Mutating an antibody Fv against a Streptomyces crystallin-domain protein

The target was a beta/gamma crystallin 'Greek key' domain-containing protein from Streptomyces.

Target sequence: MKNLRKALAVAVAAAALCTTFATPAHAGRGSFAYRVDGWFEVFEIHDPEDGRCYNTLLGEAHGPANHTDRVAVLHRGTDCHDGAIVTFVEPGQWAPDHFGSVRFLVR

Starting Fv, with VH and VL each numbered sequentially: VH: QVQLVQSGAEVKKPGASVKVSCKASGYTLTDLLLHWVRQAPGQGLEWMGNILINEYYINYAEKFKNRVTMTRDTSISTAYMELSRLRSDDTAVYYCARMRRGDKDYYWGQGTLVTVSS VL: DIVMTQSPLSLPVTPGEPASISCRSSQNLVDPFGDNFVEWYLQKPGQSPQLLIYKASNRVSGVPDRFSGSGSGTDFTLKISRVEAEDVGVYYCFQSLQSPKTFGQGTKVEIK

Computed backbone of the complex, before any changes:
């Protein structure tokens, strides 16, 4: 029995498993990497869906490197609240900032 | 002290699937990043993917993406790697290795030999 | 994918002499903070791999100081100042910056 789900926003959102789900026409290419204090490795968001909010794993993150083709908008706290924008990170750039969520702008 | 104990060796035929387990003894399986790495006889190490146990975060190497599934059962502190549609060149020792927040080293399982022969 | 290329692939050594292993990556592995996401592993015969060096130059606790790592960006080196018999095995470099994580081919160090 397959726990995979096919859904534009829902499959991206939360399903522990992803179905074979064609990359939405409105998604970036590449990876967005960030650090979380106390962790040895960087964490990655691959091919981020435009406009979708991504909460950072395991708490507050810092030091993102944007290897996607989209502008990343860093937010303080979770859920990308409008009043909590920290900064914008252009494709190919990085920021020293701490953040709790990120969304990616449409090209 | 902290050990990962993997399931025993398996012999499989081409086309079958194998599910290797990796059990963390003495600890609750929380905030754990677990890697799966394999090594064919006489060959080098090959990363297959990783999974974060407490949150949805899974990366598969593209080579295995359509044949590998990484899962876990936190109630018994066990993670799994399942590889389907086995071929003879999938014969290898399969390792799990884990890291937790604050660790500066990985804890490696003992390895599981999977032999695929017709 | 980031390709890690080791040189040499076989390295016979005389005990007490230095050894040097090179690893080149197909892409820059330094992050904006100056950390290089390169690890060095030793796999002794019949054993699981063990981490020696992380972030290019940091020794794991308990690793003898005769092991040192250096390099930045795309070129990395592991050095053993005086090889001992217990140092035999296969050495792998590994990049942990980007999925898929990738190993070099391995360098077999053996006593000649």

All structures and effects described here came from computation, and none was measured in an experiment.

1. The first trial put phenylalanine in place of VH Leu52 and tyrosine in place of VH Arg101, and computed binding stayed about level. Phe52, in CDR-H2, kept the contact with target Trp39 and added Leu57 and Leu58. Tyr101, in CDR-H3, still lay against target Trp39 but lost arginine's contact with Gly38 and its hydrogen bond to the Asp37 backbone. Gains and losses may have cancelled, and neither mutation was kept.

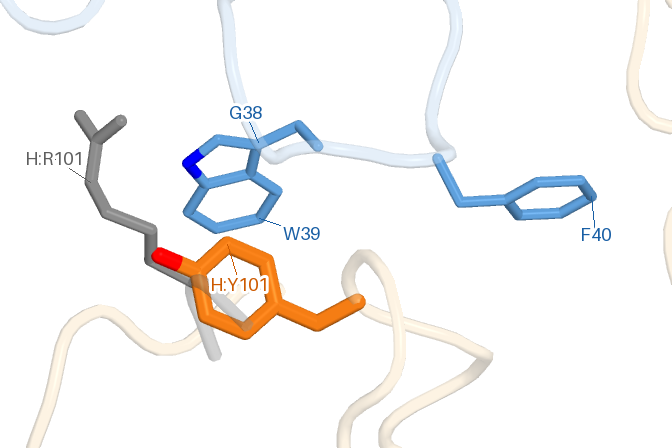
Tyrosine (orange) in place of VH Arg101 (gray) near target Gly38, Trp39 and Phe40 (blue), with the old binder laid onto the new pose. Dashes in these pictures mark polar contacts in a single prediction; the text follows the consensus of the predictions, so the two can differ.

2. With valine in place of VL Glu39, the design was predicted to bind worse. Both side chains touched target Phe40 from CDR-L1, so the more hydrophobic residue found no new partner. Elsewhere, VH Arg101 lost its contacts with target Asp37 and Trp39 while other contacts formed, suggesting an indirect effect. The starting design remained the running best.

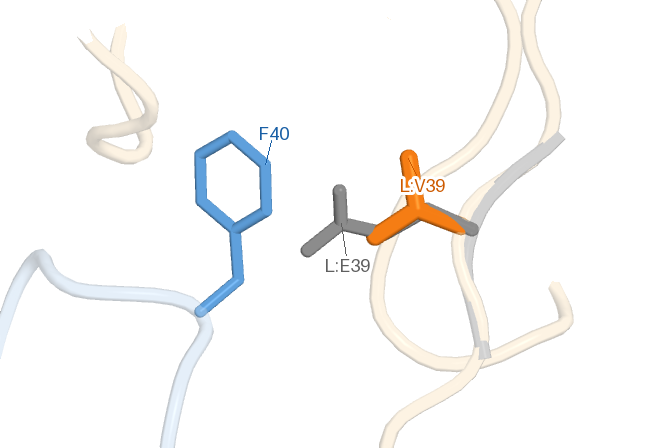
Valine in place of VL Glu39 beside target Phe40, with the old binder laid onto the new pose.

3. Glutamate in place of VL Phe33 made computed binding go up. The CDR-L1 phenylalanine had rested against target Arg35, His62, Gly63 and Trp94. Glutamate still touched Trp94, but formed a salt bridge with Arg35 and a hydrogen bond to His62, and VH Asn59 gained a hydrogen bond to target His46. A carboxylate probably suited the arginine and histidine better than a nonpolar ring did. This design became the running best.

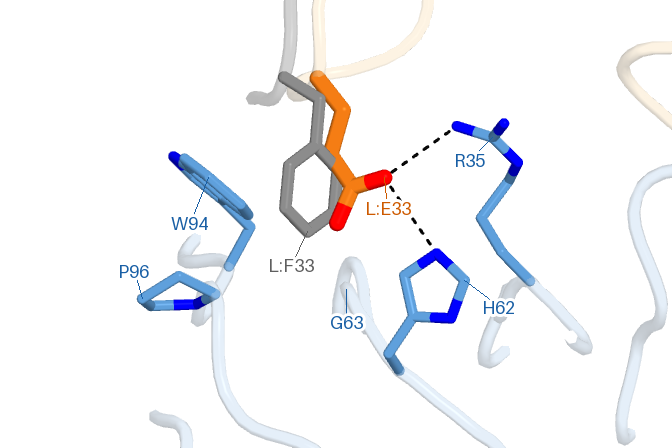
Glutamate in place of VL Phe33, with target Arg35, His62, Gly63 and Trp94.

4. Phenylalanine in place of VH Tyr57, together with asparagine in place of VL Asp35, sent computed binding sharply down. Phe57, in CDR-H2, still met target Phe43 but lacked the hydroxyl for a hydrogen bond to the Glu44 backbone. Neutral Asn35, in CDR-L1, lost the salt bridge with target Arg35. The pose shifted and CDR-H3 contacts weakened. Either polar loss could have been responsible, and both mutations were dropped.

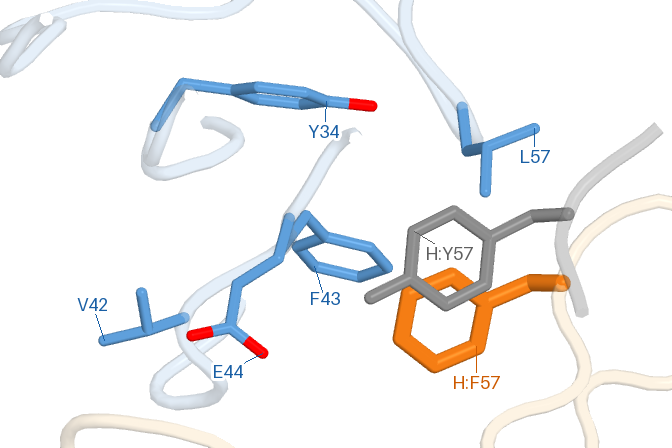
Phenylalanine in place of VH Tyr57, near target Phe43, Glu44 and Leu57.

5. Arginine in place of VL Gln98 left computed binding essentially unchanged. The CDR-L3 glutamine had only grazed target Glu44. Arginine lay against target His67 and formed no salt bridge, so its charge apparently went unused. The running best kept glutamine.

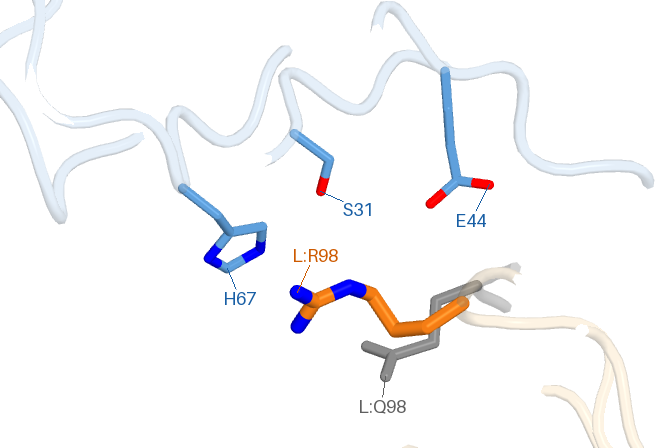
Arginine in place of VL Gln98, with target Ser31, Glu44 and His67.

6. A design with tryptophan in place of VH Glu55 and tyrosine in place of VL Phe37 was predicted to bind worse. Trp55, in CDR-H2, added target Leu58 to the existing contact with Leu57. Tyr37, in CDR-L1, kept target Val42 and reached Phe40 and Glu41, but left Arg35. Broader contact did not help, and the cost could not be assigned to either mutation. Neither was carried forward.

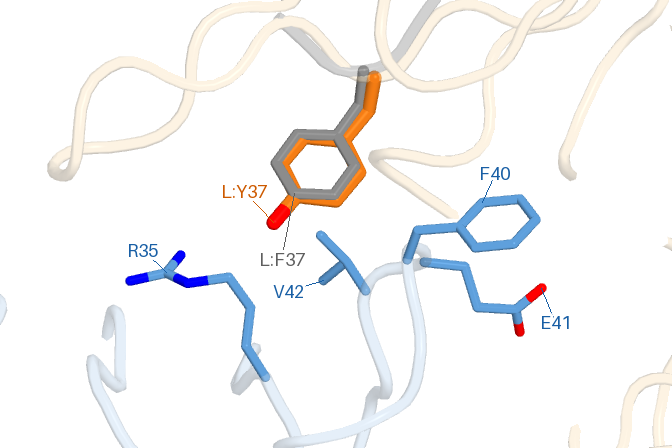
Tyrosine in place of VL Phe37, among target Arg35, Phe40, Glu41 and Val42.

7. Computed binding went down with tyrosine in place of VL Lys101. This CDR-L3 lysine had formed a salt bridge with target Glu41, whereas tyrosine made a hydrogen bond to the Val42 backbone. The pose moved, and VH Met99 lost target Trp39 and Phe40. Removing a positive partner for Glu41 was a plausible cause, and lysine was retained.

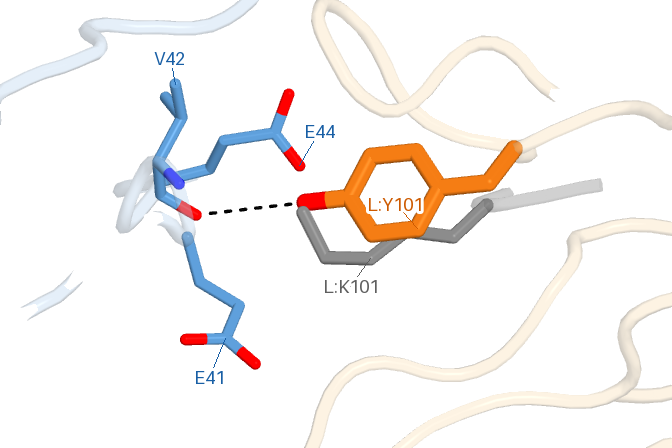
Tyrosine in place of VL Lys101, near target Glu41, Val42 and Glu44.

8. With tyrosine in place of VH Leu33, the Fv was predicted to bind far worse. The CDR-H1 leucine had nestled against target Trp39, Glu41 and Phe43. Tyrosine kept only Phe43 and hydrogen-bonded to the Glu44 backbone, while the pose shifted and VH Tyr57 lost those same partners. The ring was probably too large for the leucine's space and displaced its neighbour. The running best stood.

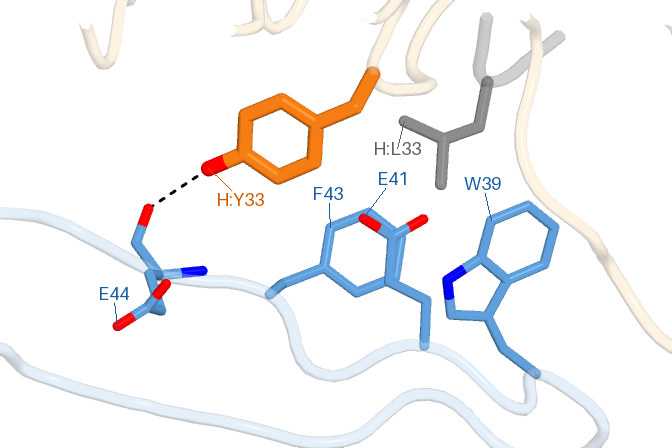
Tyrosine in place of VH Leu33, with target Trp39, Glu41, Phe43 and Glu44.

9. Arginine in place of VL Ser99 made little difference to computed binding. The CDR-L3 serine had hydrogen-bonded to target Glu44 through both backbone and side chain. Arginine formed a salt bridge with Glu44 and a hydrogen bond to target His46, but VH Asn59 lost its own bond to that histidine. This looked like an even exchange, and serine stayed.

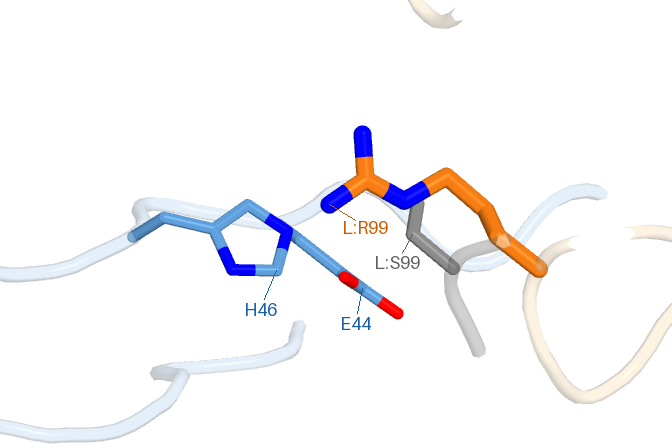
Arginine in place of VL Ser99, beside target Glu44 and His46.

10. Leucine in place of VH Asp31 brought computed binding down. The CDR-H1 aspartate had only brushed target Trp39 and Leu58, while leucine settled against Leu58. That hydrophobic pairing looked reasonable, so the contacts did not explain the decline. The mutation was discarded.

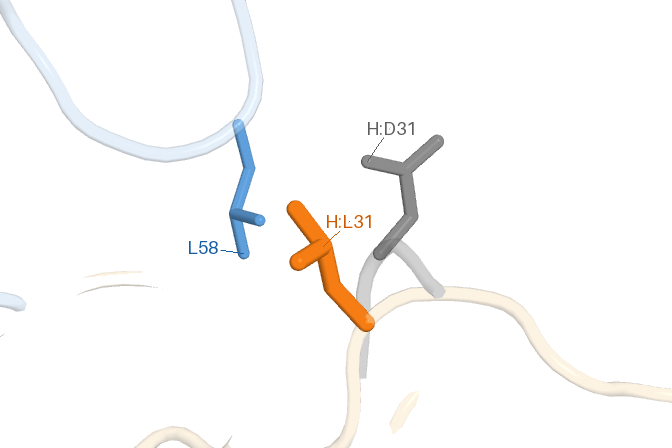
Leucine in place of VH Asp31, next to target Leu58.

11. With tryptophan in place of VL Phe37, the design was predicted to bind better. Tryptophan preserved the contacts with target Arg35 and Val42 and extended to Phe40 and Glu41, although VH Tyr106 lost touch with Phe40. Tyrosine had reached the same new residues in trial 6, but without holding Arg35 and alongside another mutation. The larger indole probably helped by spanning the whole patch. It joined VL Glu33 in the running best.

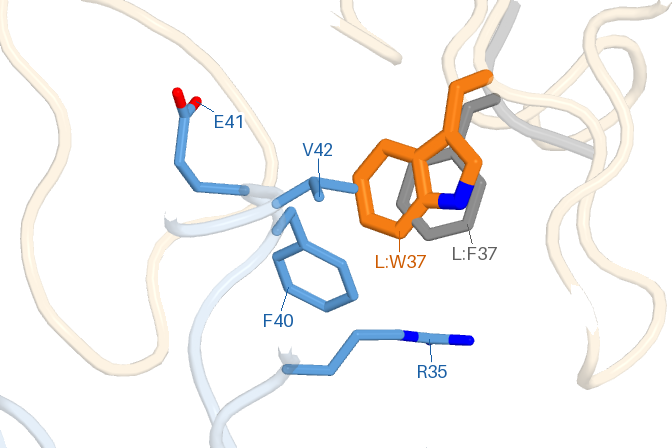
Tryptophan in place of VL Phe37, among target Arg35, Phe40, Glu41 and Val42.

12. Arginine in place of VH Met99 and proline in place of VH Lys104, both in CDR-H3, made computed binding go up. Methionine had lain against target Trp39 and Phe40. Arginine gave up Trp39 but hydrogen-bonded to the Phe40 backbone and formed a salt bridge with Glu41, which VL Lys101 relinquished. Proline touched target Phe40, as lysine had, and may have stiffened the loop. Their contributions were not separated, and both entered the running best.

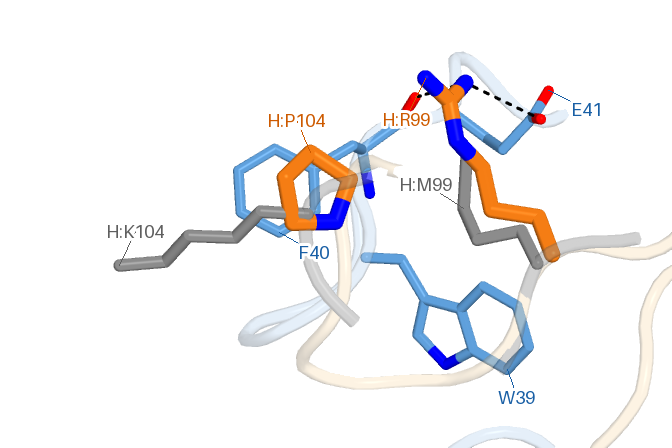
Arginine in place of VH Met99 and proline in place of VH Lys104, with target Trp39, Phe40 and Glu41.

13. Computed binding held roughly steady with glutamate in place of VH Ile58 and leucine in place of VH Tyr106. Position 58, in CDR-H2, had no stable target contact before or after. Leu106, in CDR-H3, lost tyrosine's hydrogen bond to target Glu41, which was perhaps dispensable because that glutamate had other partners. The pair was not kept.

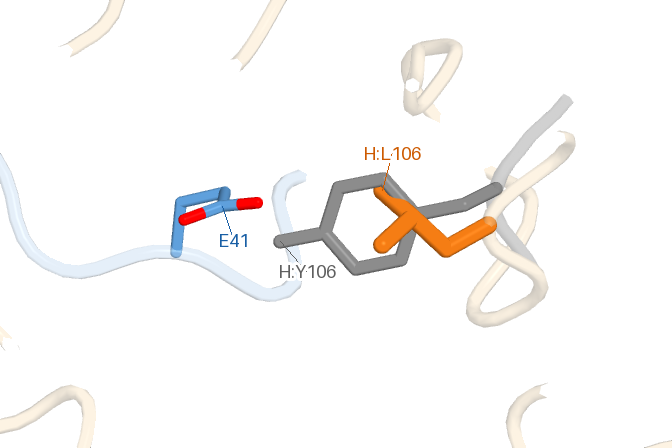
Leucine in place of VH Tyr106, near target Glu41.

14. With arginine in place of VH Tyr57, the design was predicted to bind about as well as the running best. Arginine left target Phe43 but kept the hydrogen bond to the Glu44 backbone, added one to Tyr34, and touched Ile45 and Tyr54. Elsewhere, VH Arg99 lost its salt bridge with target Glu41. Taken with trial 4, this hinted that a hydrogen-bond donor mattered more here than a ring. Tyrosine remained.

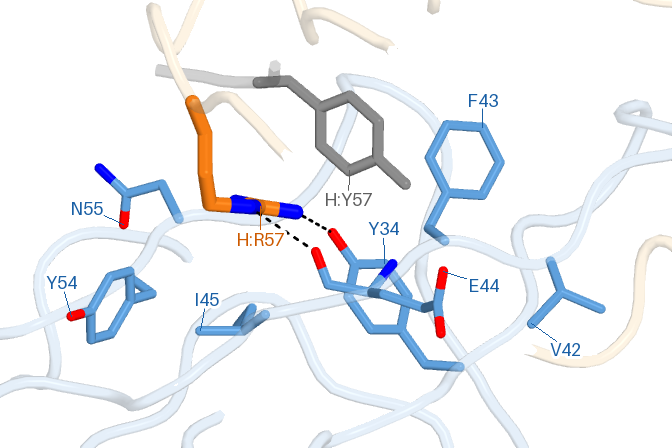
Arginine in place of VH Tyr57, with target Tyr34, Phe43, Glu44, Ile45 and Tyr54.

15. Glutamate in place of VH Asp31, with alanine in place of VH Arg100, produced no clear change in computed binding. Both positions, in CDR-H1 and CDR-H3 respectively, only skimmed target Trp39 before and after. Such marginal contact probably explained the tolerance, although leucine at VH 31 had carried a cost. Neither mutation was adopted.

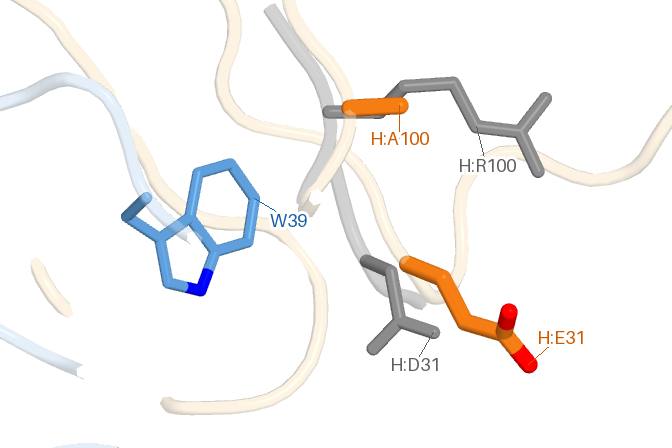
Glutamate in place of VH Asp31 and alanine in place of VH Arg100, near target Trp39.

16. Leucine in place of VH Ile53 left computed binding about where it was. Neither side chain made a lasting target contact from this CDR-H2 position, so the conservative swap presumably had little to act on. The running best was unchanged.

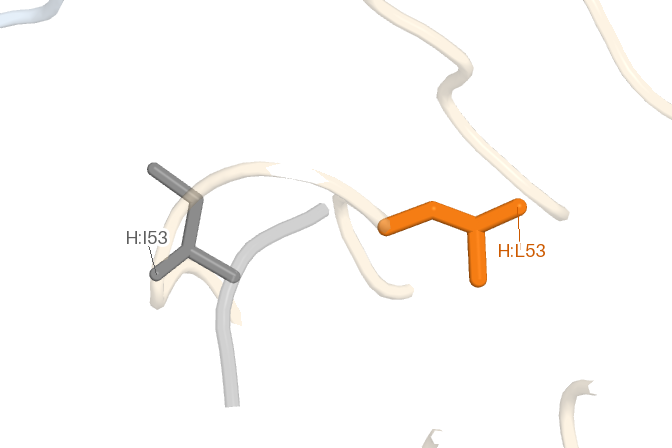
Leucine in place of VH Ile53, with the old binder laid onto the new pose and no target residue close enough to be drawn.

17. Arginine in place of VL Gln98, now tried on the updated running best, was again predicted to bind about the same. As in trial 5, a glancing contact with target Glu44 gave way to contact with His67, without a salt bridge. Glutamine was kept.

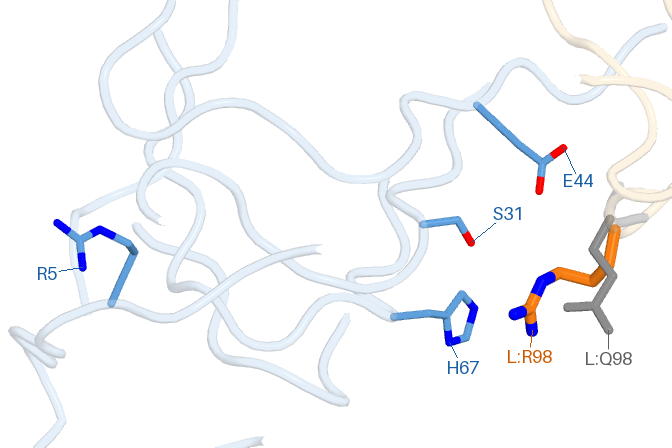
Arginine in place of VL Gln98, with target Arg5, Ser31, Glu44 and His67.

The best design overall came from trial 12. It carried glutamate in place of VL Phe33, tryptophan in place of VL Phe37, arginine in place of VH Met99 and proline in place of VH Lys104. It was predicted to bind far better than the start, and its interface was modelled with confidence.

Final sequence: VH: QVQLVQSGAEVKKPGASVKVSCKASGYTLTDLLLHWVRQAPGQGLEWMGNILINEYYINYAEKFKNRVTMTRDTSISTAYMELSRLRSDDTAVYYCARRRRGDPDYYWGQGTLVTVSS VL: DIVMTQSPLSLPVTPGEPASISCRSSQNLVDPEGDNWVEWYLQKPGQSPQLLIYKASNRVSGVPDRFSGSGSGTDFTLKISRVEAEDVGVYYCFQSLQSPKTFGQGTKVEIK

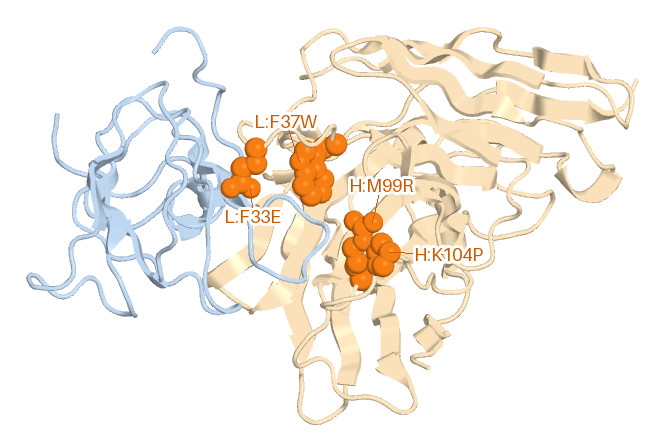
The whole final complex, with the target pale blue, the binder pale orange and the side chains that differ from the start as orange spheres.

The predictions favored a binder that matched the charges along the target's Arg35 to His46 stretch and covered its nonpolar residues. Target Arg35 was best served by acidic side chains at VL 31, 33 and 35, with VL Glu33 also reaching target His62. Target Glu41 favored a positive partner, finally VH Arg99, supported by hydrogen-bond donors such as VH His35. A broad aromatic side chain at VL 37 covered target Arg35, Phe40, Glu41 and Val42, while VH Pro104 also lay against Phe40. Compact VH Leu33 suited the space by target Trp39 and Phe43. Target Glu44 took hydrogen bonds from VL 99 and from tyrosine or arginine at VH 57.

The predictions argued against tyrosine at VH 33, removing the polar contacts of VH 57 and VL 35 together, and losing VL Lys101 while it was the positive partner of target Glu41. They also disfavored valine at VL 39 and leucine at VH 31, and gave no reward for extra hydrophobic contact with target Leu57 and Leu58.